User: An arginine stands out on an otherwise largely acidic helical face of the target, a HEPN AbiU2-like domain-containing protein from Sphingobacteriaceae. The binder is a nanobody.

Target sequence: MTEKEKATADIYKMLKDKYPNSILYVMPEQLTKKLKSFMLIREDLSFVTQVTEQLISLKESHNPNDIIEFALWQSIIITYGKCFTDNKAGMSKLEKSLFEKYDKKYQEVHDHLMHLRHSYIAHRDDTVNEQAMVFIKVSKTGHMLDGDTENIIIARKLASPRVRDLKSLIELLQLLIEEADVKIQKNGDKAHNAFLKNYTREQAKSFLVNNMKFD

Starting nanobody: QVQLVESGGGLVQAGGSLRLSCAASGRTLLIRAMGWFRQAPGKERDIVAAITWSGGRTYYADSVKGRFTISRDNAKNTVYLQMNSLKPEDTAVYYCNAGEWYNGRYVSGDSWGQGTQVTVSS

This is the structural model for those sequences.
Amino acid sequence: MTEKEKATADIYKMLKDKYPNSILYVMPEQLTKKLKSFMLIREDLSFVTQVTEQLISLKESHNPNDIIEFALWQSIIITYGKCFTDNKAGMSKLEKSLFEKYDKKYQEVHDHLMHLRHSYIAHRDDTVNEQAMVFIKVSKTGHMLDGDTENIIIARKLASPRVRDLKSLIELLQLLIEEADVKIQKNGDKAHNAFLKNYTREQAKSFLVNNMKFD
Amino acid sequence: QVQLVESGGGLVQAGGSLRLSCAASGRTLLIRAMGWFRQAPGKERDIVAAITWSGGRTYYADSVKGRFTISRDNAKNTVYLQMNSLKPEDTAVYYCNAGEWYNGRYVSGDSWGQGTQVTVSS
Repeated sequence: MTEKEKATADIYKMLKDKYPNSILYVMPEQLTKKLKSFMLIREDLSFVTQVTEQLISLKESHNPNDIIEFALWQSIIITYGKCFTDNKAGMSKLEKSLFEKYDKKYQEVHDHLMHLRHSYIAHRDDTVNEQAMVFIKVSKTGHMLDGDTENIIIARKLASPRVRDLKSLIELLQLLIEEADVKIQKNGDKAHNAFLKNYTREQAKSFLVNNMKFD
Repeated sequence: QVQLVESGGGLVQAGGSLRLSCAASGRTLLIRAMGWFRQAPGKERDIVAAITWSGGRTYYADSVKGRFTISRDNAKNTVYLQMNSLKPEDTAVYYCNAGEWYNGRYVSGDSWGQGTQVTVSS
């Protein structure tokens, strides 16, 4: 039994225990793919919101940590971008056109995050997220050609955004969670109505949770 | 870790008005929606009104539509309930809740205020 099959079996047991006086059906995949897509997008947006709040909290703490801050920032960029990017499973995504009804500032934040995401996936491009500098140090009494010189080499990842910019990102994320909820409600209603319309009681027996088997 | 403090309750004659306030503090950046609930003695706590943090969606219970208005002030992290044309049936303890909108409805969260008493006399 795969890990996914074990997790599914645990969910069925939990639901049977929670609703012992009810009959439970698993909705068929063809009715729920859009609904499931936006459920997962909402979960990702919730995760990004929480990580962004944690990054703000870390930046405001007595113990800042550039490595952790940068790791959290990368997680934000990658997970955010997932909500707007095509995937192998053919799952639905949020569309950039949703920004047409909002203040232009939100599309600008979105475009910046998507640009940063492409920079992390692409080869080493000239980006704002990393820096390398090389200097020649010369003593004040020396001359460059006198041999009193040495290289100073600095390479580092750049800092994550300021707290003000991260708070603006939370505003965007809250808007996107509301957009995802609209999609969840719409597609949930469609799936519910389609299930009731498309299946007789006899046909629906194959969807009964009690009839599901895992090896 | 959101703390909620209600205020503005009191005694008012039928037909009168009150404005309730709910001030949020703590981790307010994670608030997605706020709701007002009320509980009369011996009854369950019922939703009265709710608003998304963006202000884009509102909900009102049928018993208060047209009389109550929920609003928010972003700068103060505060949600308001303007209660007009009050009736004796509106008598209850009013609670503020930090929750979210999910699947087209308000879902209450774990964070509740201590409540404020509203009493409407005949």

How do they meet?

Reply: That arginine, target R42, lies against the nanobody's CDR3 loop. CDR1 reaches target residues including E53, I56 and I170, while CDR2 meets E178, D181 and Q185. Numbering is sequential along each chain, not by an antibody scheme. All structures and outcomes here come from computed predictions, not from measurements of affinity.

User: The starting design is the incumbent until a substitution beats it. True or false: L to N at position 30 weakens predicted binding.

Reply: True, by a wide margin, so the incumbent stays. In CDR1, L30 rests against target T49 and E53, whereas the variant has no reliable pose. Asparagine is similar in size but polar, so the loss of nonpolar packing is a likely cause.

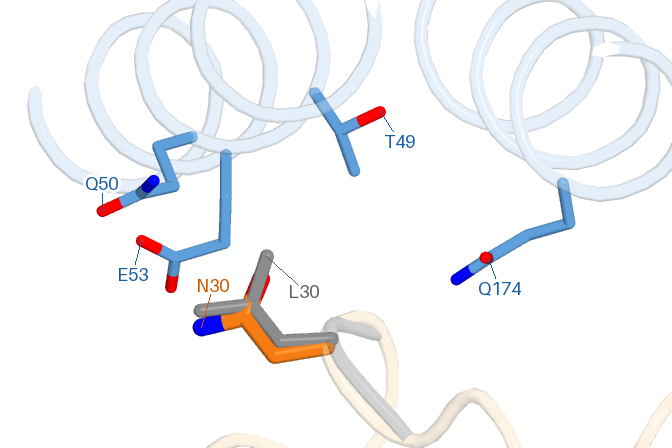
L to N at position 30, overlaid on the incumbent's pose, with the old side chain gray, the new one orange and target T49, Q50, E53 and Q174 blue. The close-ups each come from a single predicted structure, whose polar contacts are dashed; the text follows the consensus of the predictions, so the two can differ.

User: Does G to N at position 104 outperform the incumbent?

Reply: No, it is predicted to do far worse. The backbone of G104 in CDR3 hydrogen-bonds to target D181, and with asparagine no convincing complex forms. Glycine may allow a close approach or a backbone bend that a side chain hinders.

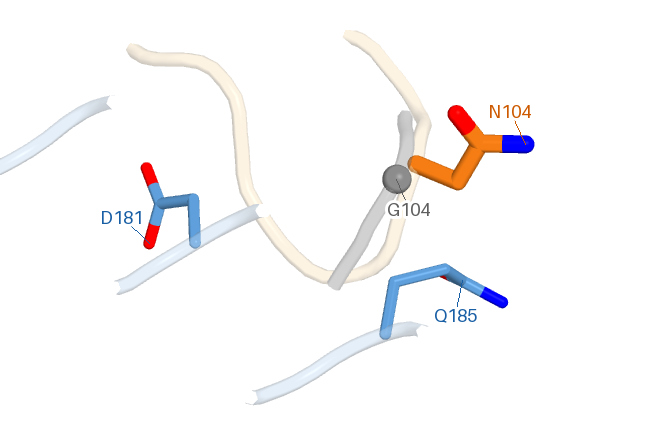
G to N at position 104, with target D181 and Q185.

User: Will the target be bound less tightly after L to V at position 29?

Reply: Yes, much less tightly in the prediction. L29 in CDR1 nestles against target I56, K167 and I170, and its backbone hydrogen-bonds to Q174. The variant cannot be placed with confidence. Valine is still hydrophobic, but probably too short to fill this patch.

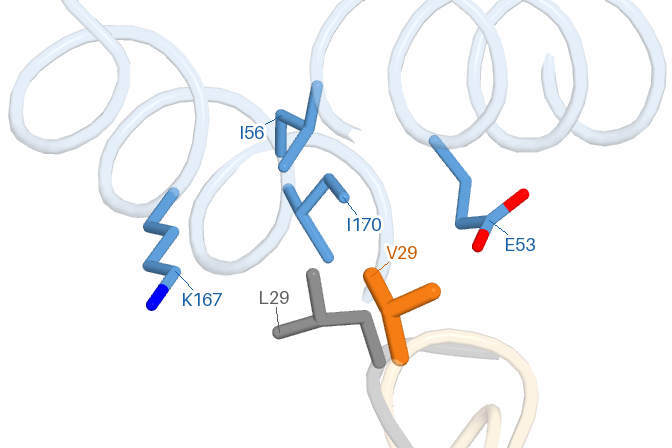
L to V at position 29, overlaid on the incumbent's pose, with target E53, I56, K167 and I170.

User: True or false: E to S at position 100 loosens binding.

Reply: True, the predicted loss is large. E100 in CDR3 forms a salt bridge with target R42. Serine has neither the charge nor the reach for that, which may be why the variant finds no dependable pose.

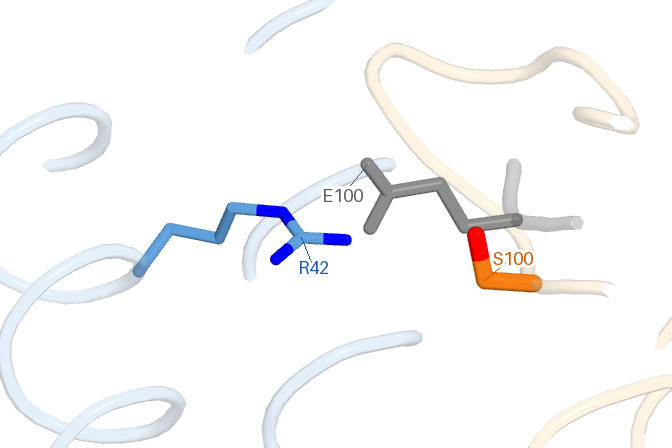
E to S at position 100, with target R42.

User: Is it correct that Y to G at position 102 beats the incumbent?

Reply: Incorrect; it falls far behind in the prediction. Y102 in CDR3 lies against target R42, and without it the binder's placement is uncertain. Glycine removes the ring and makes the loop more flexible, and either could matter.

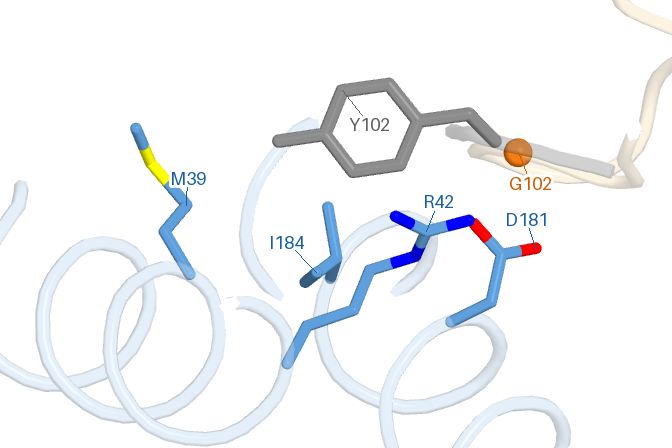
Y to G at position 102, overlaid on the incumbent's pose, with target M39, R42, D181 and I184.

User: Will E to Q at position 100 weaken the hold on the target?

Reply: Yes, predicted binding is far weaker, with no trustworthy pose. Glutamine keeps glutamate's length and can hydrogen-bond, but cannot form the salt bridge with target R42. That points to charge as the key property. It may also offset the binder's R32, which sits close to the like-charged R42.

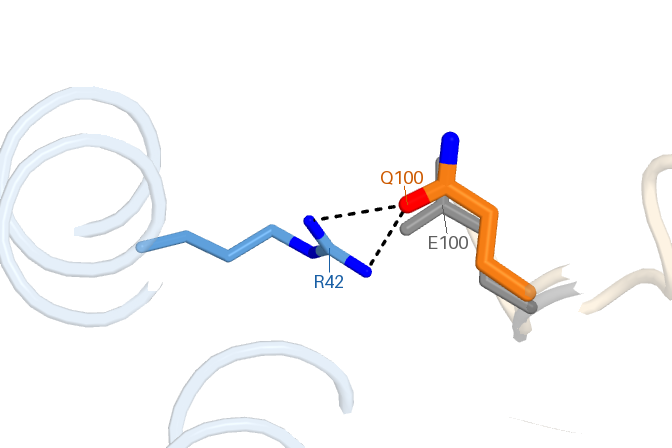
E to Q at position 100, with target R42.

User: True or false: L to S at position 29 binds less tightly than the incumbent.

Reply: True, far less tightly as modelled, and the complex is poorly defined. Small, polar serine offers little to target I56, I170 or the hydrocarbon stem of K167. Together with valine, it suggests that this spot needs leucine's nonpolar reach.

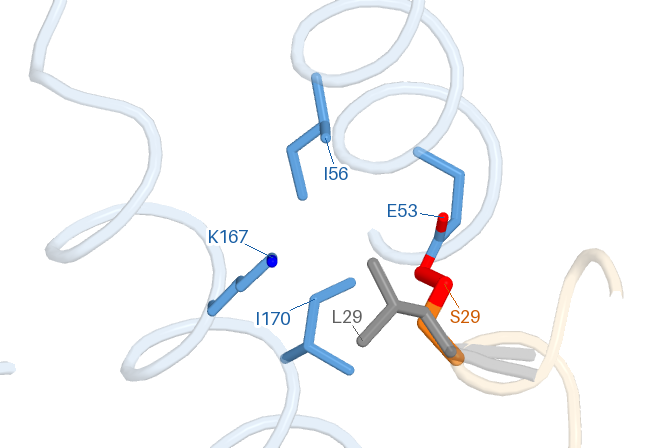
L to S at position 29, with target E53, I56, K167 and I170.

User: Does G to E at position 104 improve on the incumbent?

Reply: No, it is predicted to be much worse and has no settled pose. Glutamate brings a negative charge to where the backbone met target D181. Repulsion could contribute, but neutral asparagine also fares badly, so losing glycine is the simpler explanation.

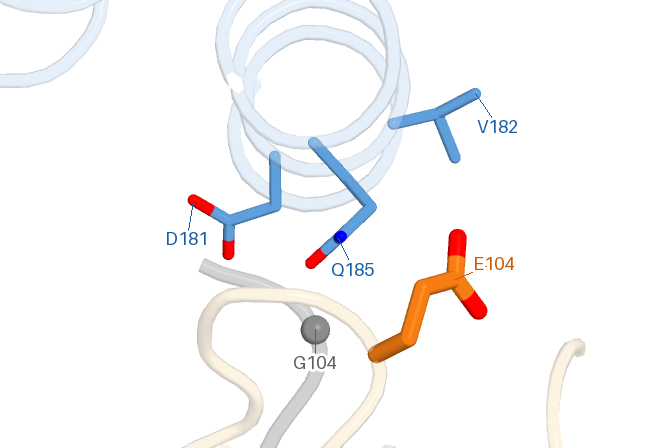
G to E at position 104, with target D181, V182 and Q185.

User: Will binding be looser after E to I at position 100?

Reply: Yes, much looser by prediction, and the pose is unreliable. Isoleucine offers hydrophobic bulk in place of the salt bridge to target R42. Small, polar and nonpolar replacements all lose, and what they share is the missing negative charge.

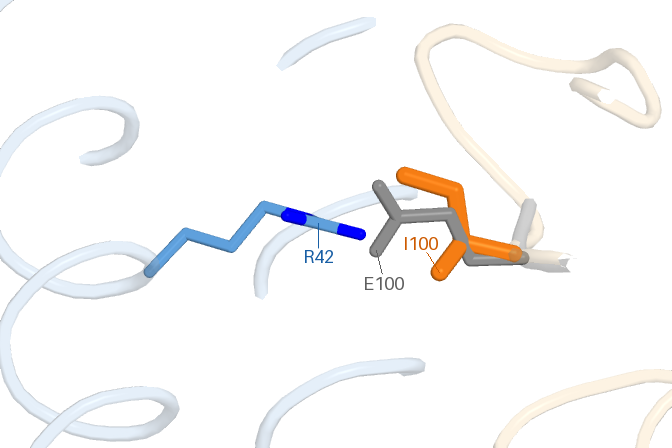
E to I at position 100, overlaid on the incumbent's pose, with target R42.

User: True or false: G to K at position 104 weakens binding.

Reply: True, the computed drop is large. Lysine might in principle pair with target D181, the partner of glycine's backbone, yet no credible complex emerges. With neutral, negative and positive side chains all losing, the constraint appears to be space or backbone shape.

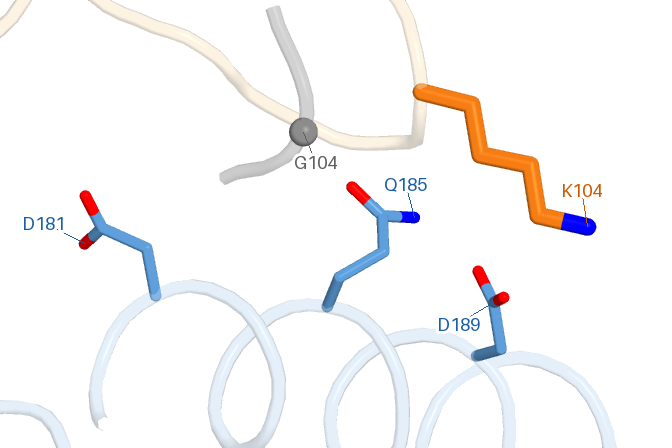
G to K at position 104, with target D181, Q185 and D189.

User: Is it correct that N to S at position 103 outperforms the incumbent?

Reply: Correct; it is predicted to bind better and becomes the incumbent. N103 in CDR3 makes a backbone hydrogen bond to target D181 and leans on I184. S103 keeps the bond but gives up the packing. The contacts alone do not explain the gain, though a smaller side chain may let the loop settle more comfortably.

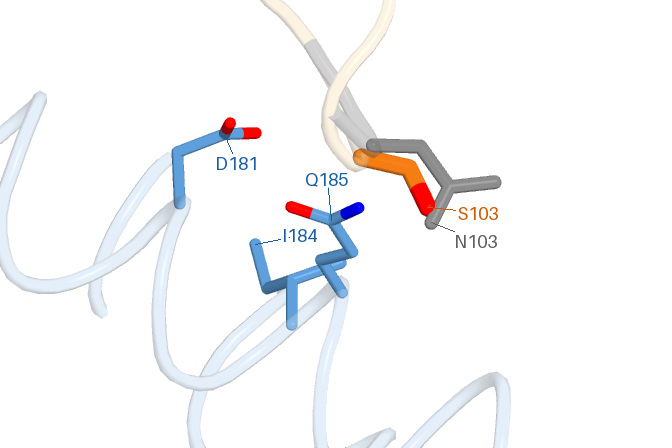
N to S at position 103, with target D181, I184 and Q185.

User: With S103 carried forward, will T to V at position 52 loosen binding?

Reply: Yes, the prediction is far worse. T52 in CDR2 touches target E178, while the variant has no well-defined pose. Valine has nearly the same shape but lacks the hydroxyl, which may support the loop or suit the charged neighbor.

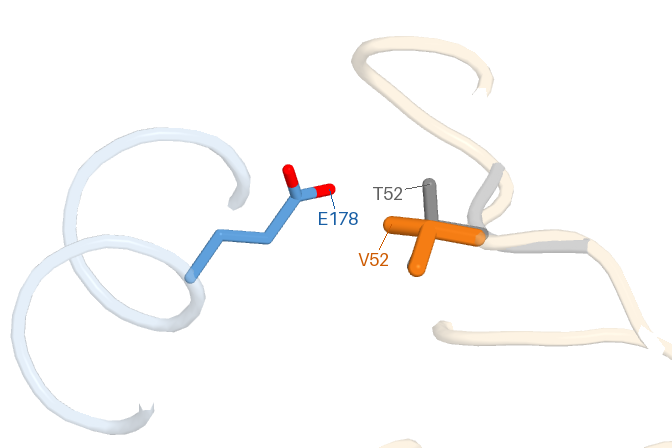
T to V at position 52, overlaid on the incumbent's pose, with target E178.

User: True or false: T to P at position 52 binds less tightly.

Reply: True, far less tightly in the model, which again cannot place the binder reliably. Like valine, proline removes the hydroxyl beside target E178. It also restricts the backbone, possibly disturbing the nearby hydrogen bond from binder S54 to E178.

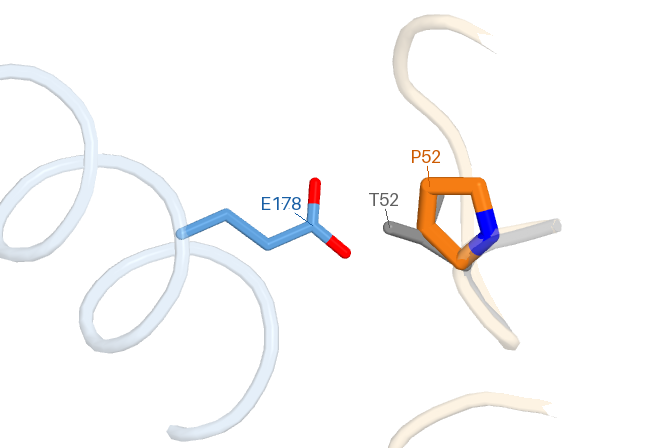
T to P at position 52, overlaid on the incumbent's pose, with target E178.

User: Does S to D at position 103 beat the incumbent?

Reply: No, its predicted binding is weaker, so S103 stays. D103 retains serine's backbone hydrogen bond to target D181, so no lost contact there accounts for the drop. Aspartate is about as large as the original asparagine and puts a negative charge near D181; both features may count against it.

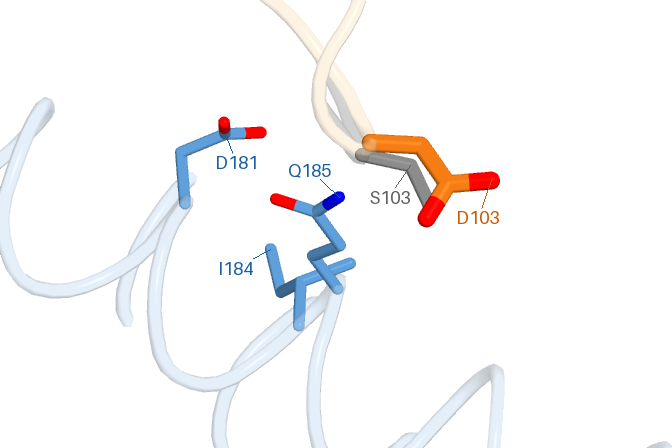
S to D at position 103, with target D181, I184 and Q185.

User: Will the target be held less tightly after W to Y at position 101?

Reply: Yes, the expected loss is large, and the pose becomes uncertain. W101 in CDR3 hydrogen-bonds to target R42 through its backbone, which tyrosine could also do, so that contact does not explain the result. The larger ring may help hold the loop in shape.

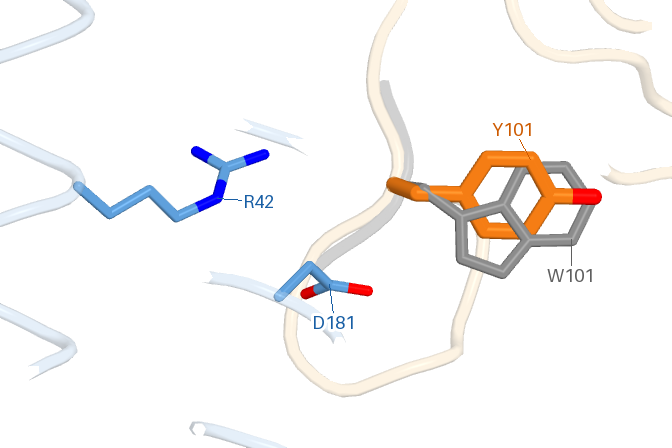
W to Y at position 101, with target R42 and D181.

User: True or false: L to K at position 30 weakens binding.

Reply: True, it is predicted to be worse, and the incumbent stands. There, L30 lies against target T49, Q50 and E53. K30 touches only E53, without forming a salt bridge, and binder R27 loses its own salt bridge to E53. As with asparagine, a polar group seems a poor trade for leucine's packing.

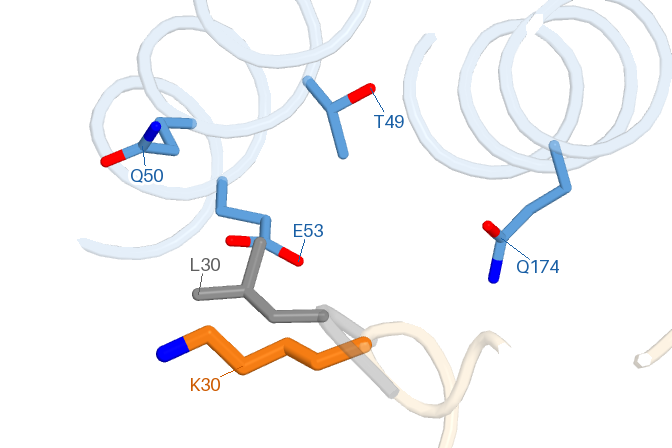
L to K at position 30, with target T49, Q50, E53 and Q174.

User: Is it correct that W to Y at position 53 outperforms the incumbent?

Reply: Correct; predicted binding improves, and the substitution is kept. The binder's W53, in CDR2, has no consistent contact with the target. Y53 rests against target Q174 and makes a backbone hydrogen bond to E178, although binder T52 no longer touches E178. The smaller ring probably lets this loop sit better against the helix.

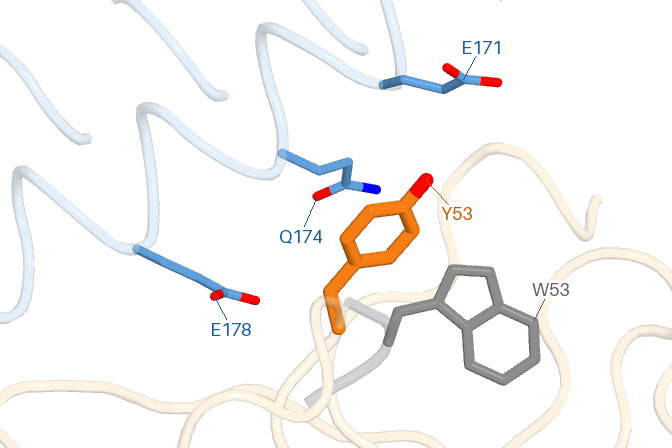
W to Y at position 53, with target E171, Q174 and E178.

User: Which design is best overall?

Reply: The one combining N to S at position 103 with W to Y at position 53. It is predicted to bind far better than the start, with a confidently modelled interface.

Final nanobody: QVQLVESGGGLVQAGGSLRLSCAASGRTLLIRAMGWFRQAPGKERDIVAAITYSGGRTYYADSVKGRFTISRDNAKNTVYLQMNSLKPEDTAVYYCNAGEWYSGRYVSGDSWGQGTQVTVSS

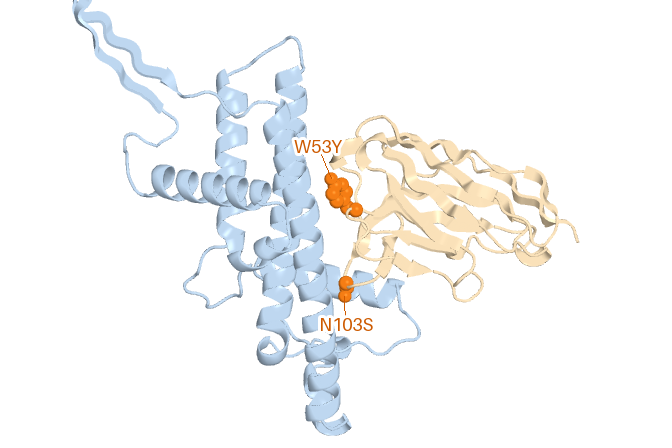
The whole final complex, with the target pale blue, the binder pale orange and the side chains that differ from the start as orange spheres.

User: What does this target want from a binder?

Reply: Around target R42, the predictions favor a negative charge at binder position 100, flanked by tryptophan at 101 and tyrosine at 102. Beside target D181, they favor a small, neutral serine at 103 and glycine at 104, both bonding through the backbone.

In CDR1, they favor leucine at 29 for target I56, K167 and I170, and leucine at 30 for T49, Q50 and E53. In CDR2, they favor tyrosine at 53 against target Q174 and E178, with threonine kept at 52, perhaps for loop shape. Binder R27 and R57 form salt bridges to target E53 and D181, and binder I31, R32 and S54 add hydrogen bonds, though no round tests these positions.

The predictions argue against neutralizing position 100, shortening L29, making either leucine polar, shrinking the aromatics at 101 and 102, or putting valine or proline at 52. They also disfavor aspartate at 103 and every side chain tried at 104.